# A minibinder against an actinomycete HD domain protein

The starting design is a 90-residue minibinder that lays its second and third helices, and the loop after them, against a helical patch on an HD domain-containing protein from Actinomycetes.

Target: MAMTVDTARDLARTLVGEMGRRWEHVQAVGQRAEELGDCCDLPEHVIVAAWLHDVGYAPPLVSTHLHALDGAQFLSQEGAPDEVVRLVGWHTGAQFEADERGLVAEWSIIPEPQLVGLDALTMIDLSTGPDGAPMVDTARLAEILRRYSEDDPVHRAVERSAPALLAASRRAKDRLGLPQDWPICS

Starting design: GKATFEEFYAFIDKLKEILKNASKTIQEEAELGFDYFIELQKEKGLGYISLSAVKSFKKMILGVAGLNKSEAYPEVVKAFDEFIKKVENN

Predicted complex (target, then binder):
């Protein structure tokens, strides 16, 4: 199935558009990805994945409670392009959350995406607070560690993945010609 | 149950020496983890690093991509376990 930025945005709105701050976050991620497509040649399939990365939170899609897996499985069933499915399934350290939730076997059926696109999606997601406000990646990770208790699989996943996520974000900023404190730049 | 920042920096230097046996990619990612963890601890303002924080740091560094498949991995784990025991006895 061919998927455009317009159709991805409409699908995201349909699935998570009534989820309050989740929708604000998704919009900000998608909009920042579109801006990077305009200024910096971010590939369209990465922009599509940015709009769709959190669809697994939509109540009809919740199955395993690992939103990256639930979203990727839905998109695969709908015939989304393979690389979009892979990007959504792997976004922002999903492998670490899969491990903390005991879902490695289920999650492992999703093939690895191209690193360049995954790094870019990671950078954009980490640039965006839970309500869509811009944040530096280190501040975003610190915010997650404070907000989720040590018993939460999200906290444990970010704790283990922070070096990898920061490396991915740094690589993406370098490749796109962005300053390391993007999107704040102050 | 506490480590001084001086003791912690010495431990970081030991980890860096062990990691010379790992790929450059592993070394670079680990150093991002070192710098980030130090930033988190300085923001707490306690003037020391707690035992629970050292255990958290172990989880962070052992999560470095490819480290668990590196020949350096057993020595990193051993260094962490020794440092944790030292801090437990402080």
């Amino acid at each position: 199935m061919a998927m455009t930025v317009d159709t991805a945005r409409d699908l995201a709105r349909t699935l998570v558009g009534e989820m309050g701050r989740r929708w604000e976050h998704v919009q900000a991620v998608g909009q920042r990805a579109e801006e990077l497509g305009d200024c910096c040649d971010l590939p369209e399939h990465v922009i599509v994945a940015a709009w769709l990365h959190d669809v697994g939170y939509a109540p009809p899609l919740v199955s395993t409670h690992l939103h990256a897996l639930d979203g990727a499985q839905f998109l695969s069933q709908e015939g989304a392009p393979d690389e979009v499915v892979r990007l959504v399934g792997w976004h922002t350290g999903a492998q670490f959350e899969a491990d903390e939730r005991g879902l490695v076997a289920e999650w492992s059926i999703i093939p690895e995406p191209q690193l360049v696109g995954l790094d870019a999606l990671t950078m954009i997601d980490l640039s965006t607070g839970p309500d869509g406000a811009p944040m530096v990646d280190t501040a975003r990770l610190a915010e997650i560690l404070r907000r989720y208790s040590e018993d939460d699989p999200v906290h444990r996943a970010v704790e283990r993945s922070a070096p990898a996520l920061l490396a991915a974000s740094r690589r993406a900023k370098d490749r796109l010609g962005l300053p390391q404190d993007w999107p704040i730049c102050s | 149950g506490k480590a001084t920042f001086e003791e912690f920096y010495a431990f970081i230097d030991k980890l860096k020496e062990i990691l010379k046996n790992a790929s450059k990619t592993i070394q670079e990612e680990a150093e991002l983890g070192f710098d980030y963890f130090i930033e988190l601890q300085k923001e707490k303002g306690l003037g020391y690093i707690s035992l629970s924080a050292v255990k958290s740091f172990k989880k962070m560094i052992l999560g470095v991509a490819g480290l668990n498949k590196s020949e350096a991995y057993p020595e990193v784990v051993k260094a962490f376990d020794e440092f944790i025991k030292k801090v437990e006895n402080n």

All structures and effects described here are computed predictions, not measurements.

On binder helix 2, Glu29 meets target Pro163 and Ala164, Leu32 rests on Leu166 and Ala167, and Leu40 touches Ala142. Binder Tyr36 lies against Thr138, Ala162 and Leu166, hydrogen bonding to the backbone of Thr138 and Ala142. From helix 3, Ser56 and Lys59 engage target Glu159, while Met60 and the loop's Val64 cover Pro163. Throughout, residues numbered above 90 are the target's and the rest are the binder's.

## The two helices around target Pro163 and Glu159

Relative to the starting design, E29K/V64F is predicted to bind far worse. Both original side chains touch Pro163, but neither replacement keeps a steady contact. The binder shifts and Leu32 comes off Leu166 and Ala167. Either the reversed charge or the bulky ring could be responsible.

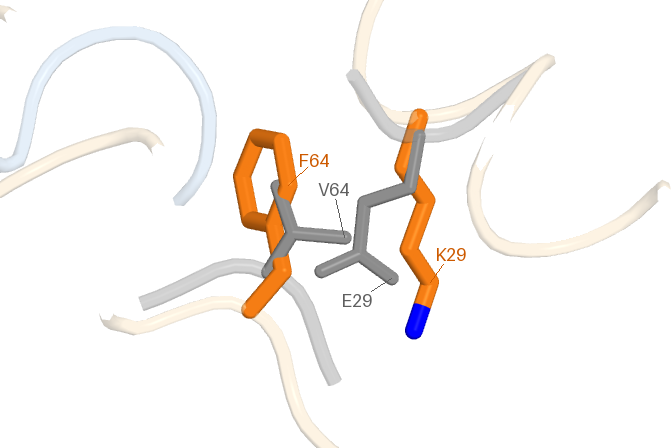
E29K/V64F, with the old binder laid onto the new pose, old side chains gray and new ones orange; target residues, blue elsewhere, are too distant to draw. The close-ups each come from a single predicted structure, whose polar contacts are dashed; a bond that most other predictions lack is treated as absent in the text.

The short version for L32D/G63E is much worse predicted binding. Glu63 forms a salt bridge with Arg160, which the glycine only grazes, but Asp32 gives up the leucine's packing and the pose moves. A short carboxylate seems a poor partner for nonpolar Leu166 and Ala167.

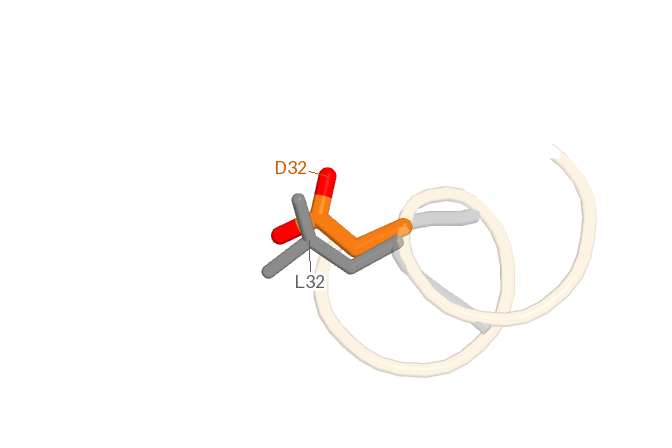
L32D, with the old binder laid onto the new pose and no target residue near enough to draw.

With Y36V/M60R, predicted binding suffers badly. The variant cannot be placed reliably, so there are no new contacts to read. It removes a well-connected ring and puts a charge where methionine covers Pro163, and either could be costly.

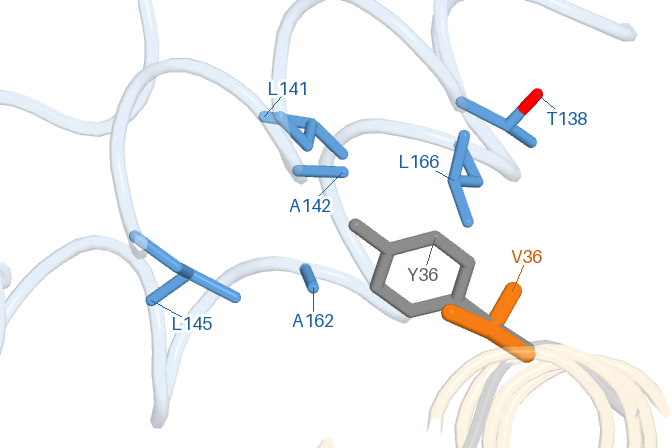
Y36V laid onto the earlier pose, among target Thr138, Ala142, Ala162 and Leu166.

Set against the running best, E29T/K59R is predicted to roughly match it. Thr29 keeps Pro163 but loses the packing and backbone hydrogen bond at Ala164, while Arg59 adds a salt bridge to Glu159. A loss and a gain may be cancelling, and the starting design stays.

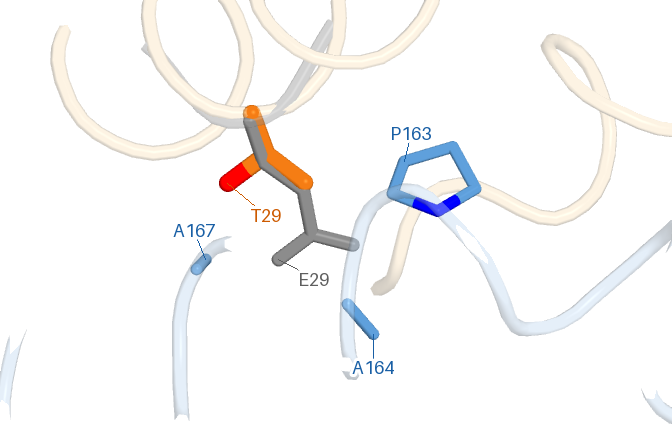
E29T beside target Pro163, Ala164 and Ala167.

S56D/K59Y is expected to bind far worse than the running best. Tyr59 leaves Glu159 to lie against Arg160 and hydrogen bond with Glu100. Asp56 replaces the serine's hydrogen bond to Glu159 with a like charge. Repulsion is a plausible cause, particularly with the lysine gone too.

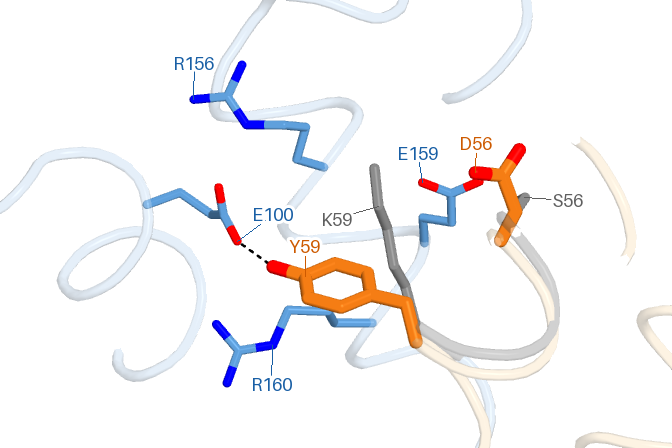
K59Y and S56D with target Glu100, Arg156, Glu159 and Arg160.

For E29F, the predicted result is much weaker binding. The glutamate's contacts with Pro163 and Ala164 give way to an uncertain pose. This single change suggests that the position has trouble accommodating a large aromatic ring.

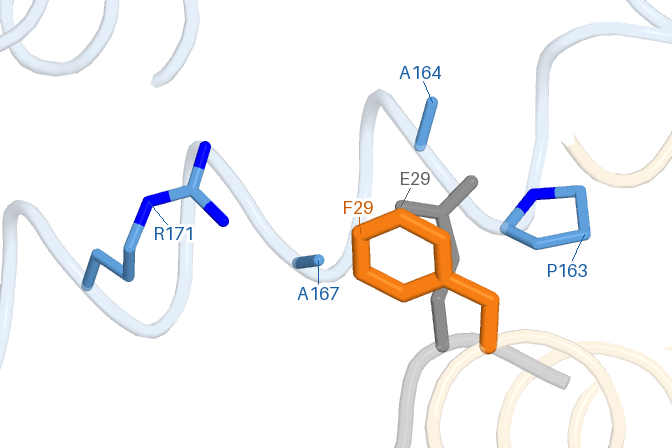
E29F near target Pro163, Ala164, Ala167 and Arg171.

## The loop and the middle of the helical face

With E39L/A65P, predicted binding improves. Position 39 only brushes Thr138 with either side chain, whereas Pro65 settles against Ala164, where alanine has no stable contact. Glu29 also trades Pro163 for Ala167. The proline's packing, and perhaps a stiffer loop, could explain the gain, though the two changes are not separated. Both are carried forward.

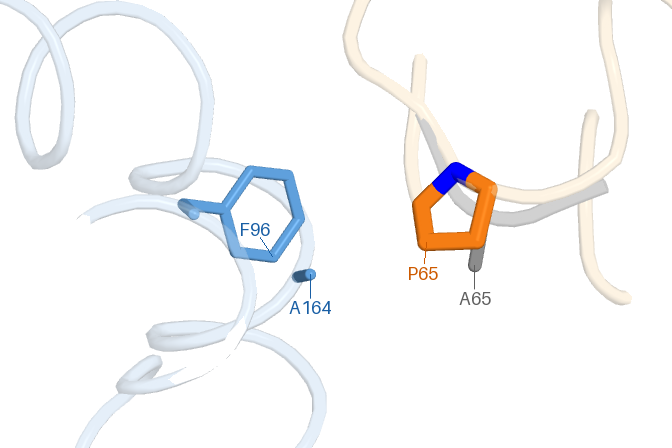
A65P with target Phe96 and Ala164.

Against this new running best, Y36V is predicted to fall far short. Valine touches Leu141, Ala142 and Leu166, but loses Thr138, Ala162 and both backbone hydrogen bonds. Extra packing by Leu39 and Leu40 does not compensate, so valine is probably too short for this site.

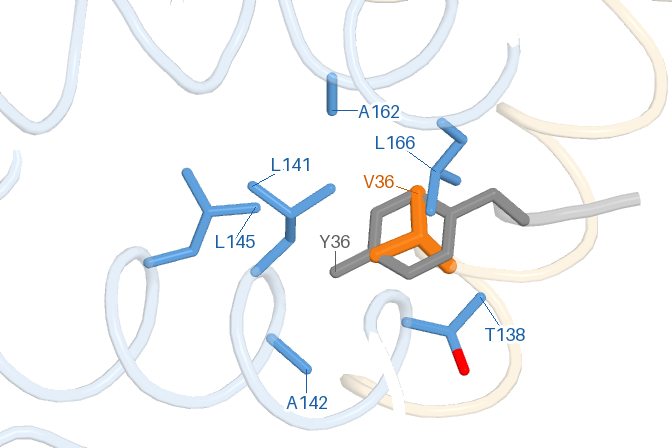
Y36V facing target Thr138, Leu141, Ala142 and Leu166.

Relative to the running best, K59R is predicted to bind better. Arginine keeps the lysine's packing against Glu159 and adds a salt bridge, presumably because its longer, forked side chain meets the carboxylate more easily. Here the change stands alone and earns the credit, and it is kept.

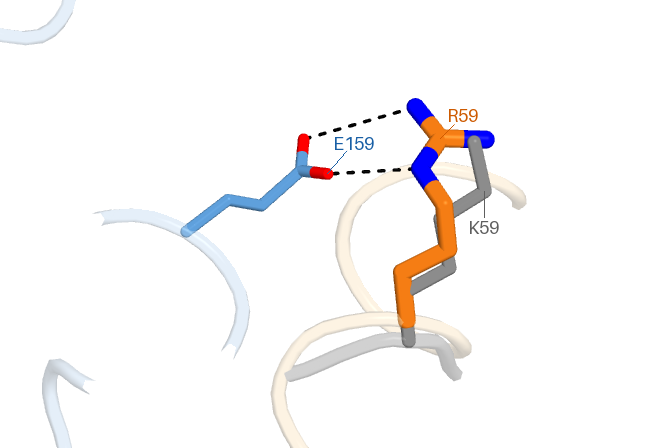
K59R next to target Glu159.

In brief, G33S means much worse modelled binding. Gly33 just skims Pro163, and with serine there is no dependable pose. Helix 2 may pass too close to the target here to leave room for a side chain.

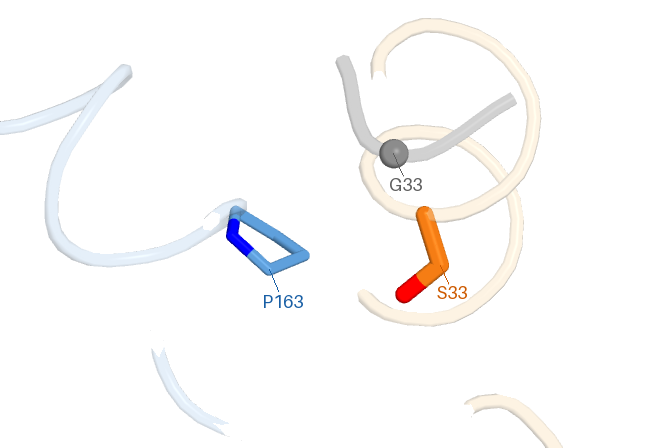
G33S opposite target Pro163.

## Helix 3 and its neighbours

With S56Y/G63L, expected binding drops sharply. The serine that hydrogen bonds to Glu159 is gone, as is the glycine skirting Phe96 and Arg160. Crowding by the larger side chains is a reasonable guess, but the placement is too uncertain to show it.

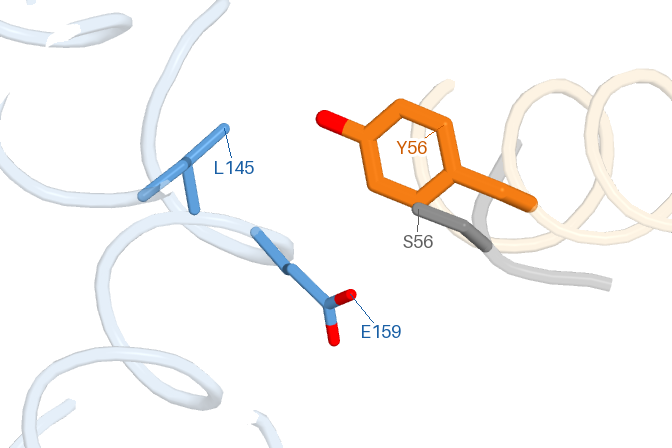
S56Y with target Leu145 and Glu159.

L32E/R59N is predicted to underperform the running best by a wide margin. Glu32 keeps Ala167, reaches Leu166 and forms a salt bridge with Arg170, while Asn59 holds Glu159 by a neutral hydrogen bond in place of the salt bridge. The new ion pair may not repay that loss and the cost of laying a charge on nonpolar surface.

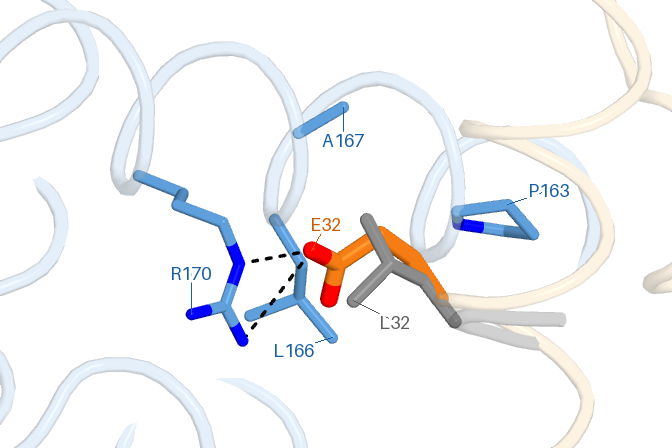
L32E among target Pro163, Leu166, Ala167 and Arg170.

M60L is expected to bind far worse than the running best. Methionine rests on Pro163, and this seemingly mild swap leaves the binder without a well-defined position. The contacts do not explain it, though leucine's forked end may fit poorly where a flexible chain can adapt.

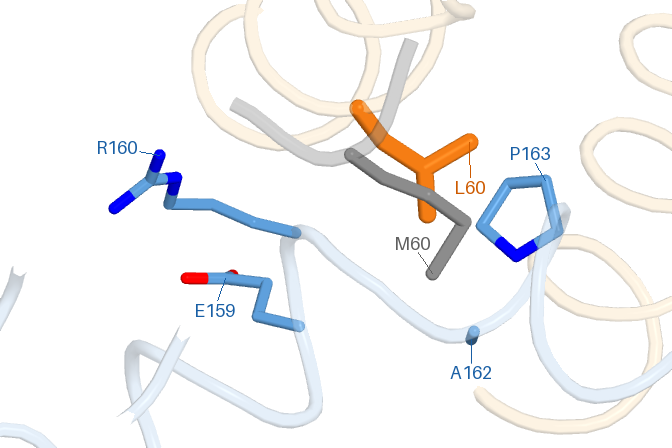
M60L near target Glu159, Arg160, Ala162 and Pro163.

For M60I/P65I, the computed result is little change in binding. Ile60 keeps Pro163 and adds Glu159, and Ile65 keeps Ala164 and adds Phe96. However, Tyr36 loses its backbone hydrogen bonds, and Glu29 loses a salt bridge it makes with Arg171 in the running best. Since isoleucine is tolerated, at least in this pairing, shape seems to matter at position 60 beyond hydrophobicity. Neither change is kept.

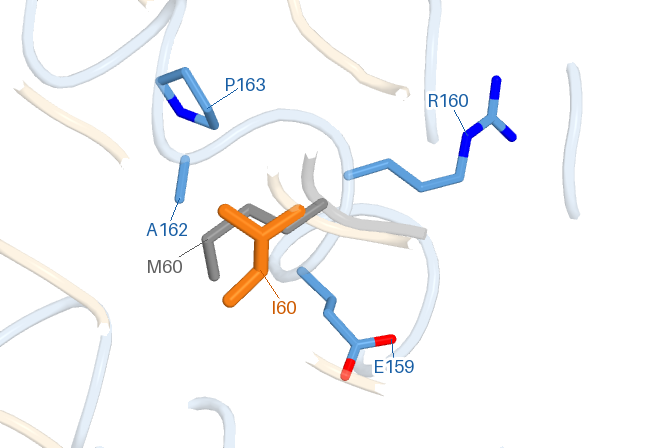
M60I near target Glu159, Arg160, Ala162 and Pro163.

## Helix 2 along target Leu141 and Leu166

With Y36L/V64I, predicted binding is essentially unaffected. Leu36 retains Thr138, Leu141 and Leu166 without the tyrosine's hydrogen bonds or its Ala162 contact, and Ile64 covers Pro163 as valine does. Those hydrogen bonds look dispensable if enough nonpolar bulk remains. The running best stays as it is.

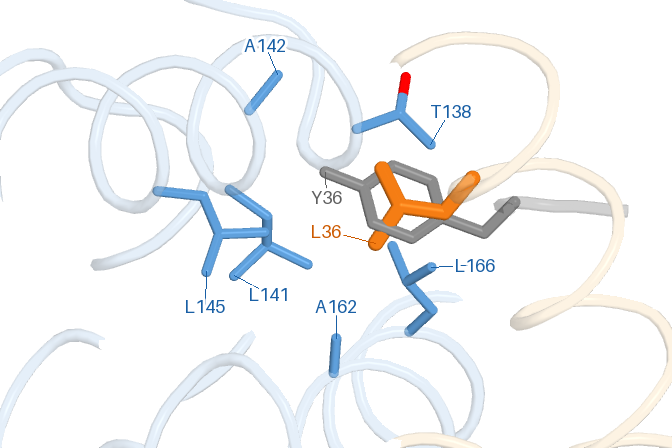
Y36L facing target Thr138, Leu141, Ala162 and Leu166.

Set against the running best, L32I/L40R is predicted to trail badly. Ile32 extends from Ala167 to Leu166 and Arg170, Arg40 leaves Ala142 for Leu145, and Tyr36 loses its hydrogen bond to Thr138. A charge on this nonpolar stretch may be the problem, though isoleucine also suits a helix less well than leucine.

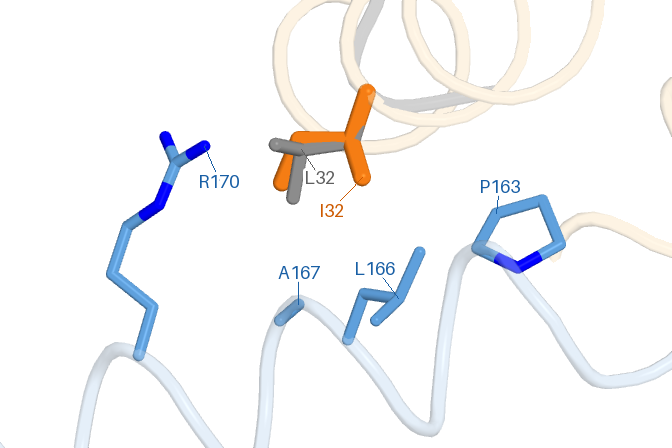
L32I among target Pro163, Leu166, Ala167 and Arg170.

Relative to the running best, E29T/Y36F is predicted to bind better. Phe36 gives up the hydrogen bonds but keeps the ring's packing and extends it to Ala142 and Leu145. Thr29 loses the Arg171 salt bridge and touches Pro163 as well as Ala167. Nearby, Leu32 gains Leu166, Leu40 gains Leu145, and Glu43 pairs with Arg146. Helix 2 appears to seat more snugly, although neither change can be credited alone. Both are carried forward.

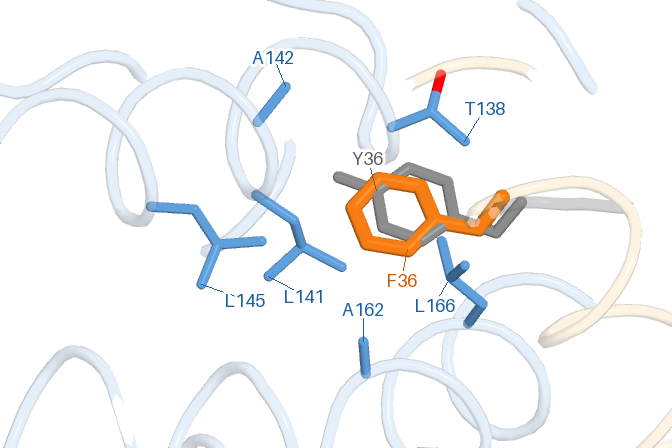
Y36F with target Thr138, Leu141, Ala142, Leu145, Ala162 and Leu166.

The short version for T29L/G63D is worse predicted binding. Leu29 makes only glancing contact where threonine packs against Pro163 and Ala167. Asp63 gains a salt bridge to Arg160, but Phe36 loses Ala142 and Arg59 loses its packing against Glu159. The added ion pair apparently cannot offset the looser fit.

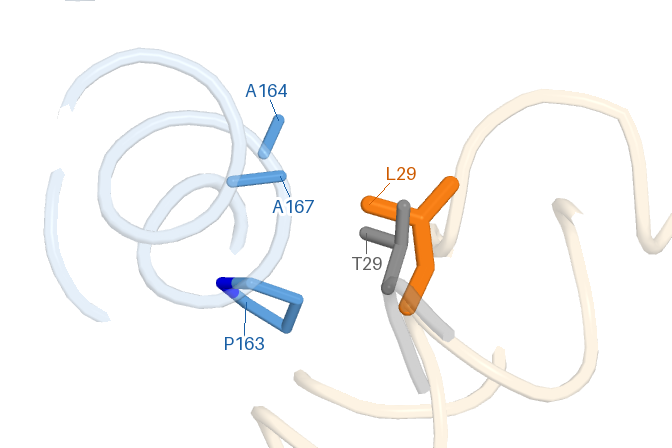
T29L beside target Pro163, Ala164 and Ala167.

## The whole interface

The best design carries E29T/Y36F/E39L/K59R/A65P. It is predicted to bind far better than the start, with a confidently modelled interface.

Final design: GKATFEEFYAFIDKLKEILKNASKTIQETAELGFDFFILLQKEKGLGYISLSAVKSFKRMILGVPGLNKSEAYPEVVKAFDEFIKKVENN

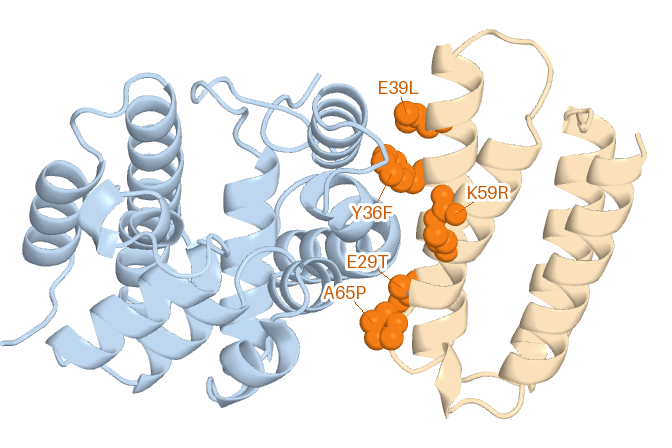
The final complex, with the target pale blue, the binder pale orange and side chains that differ from the start as orange spheres.

The predictions favor a nonpolar face on helix 2, centred on a large side chain at position 36 that spans target Thr138, Leu141, Leu145 and Leu166. Phenylalanine features in the best design, tyrosine and leucine are workable, and valine appears too small. Leucines at 32 and 40 flank it, with glycine at 33, threonine or glutamate at 29, and Glu43 facing target Arg146.

Target Glu159 is best served by serine at 56 and arginine at 59. Around target Pro163 and Ala164, the predictions favor methionine at 60, valine at 64 and proline at 65, with isoleucine tolerated at each in the pairings tried.

They argue most directly against phenylalanine at 29, serine at 33 and leucine at 60. Paired changes also caution against charges at 32, 40 and 60, an acid or a ring at 56, and replacing Gly63, even where that adds a salt bridge.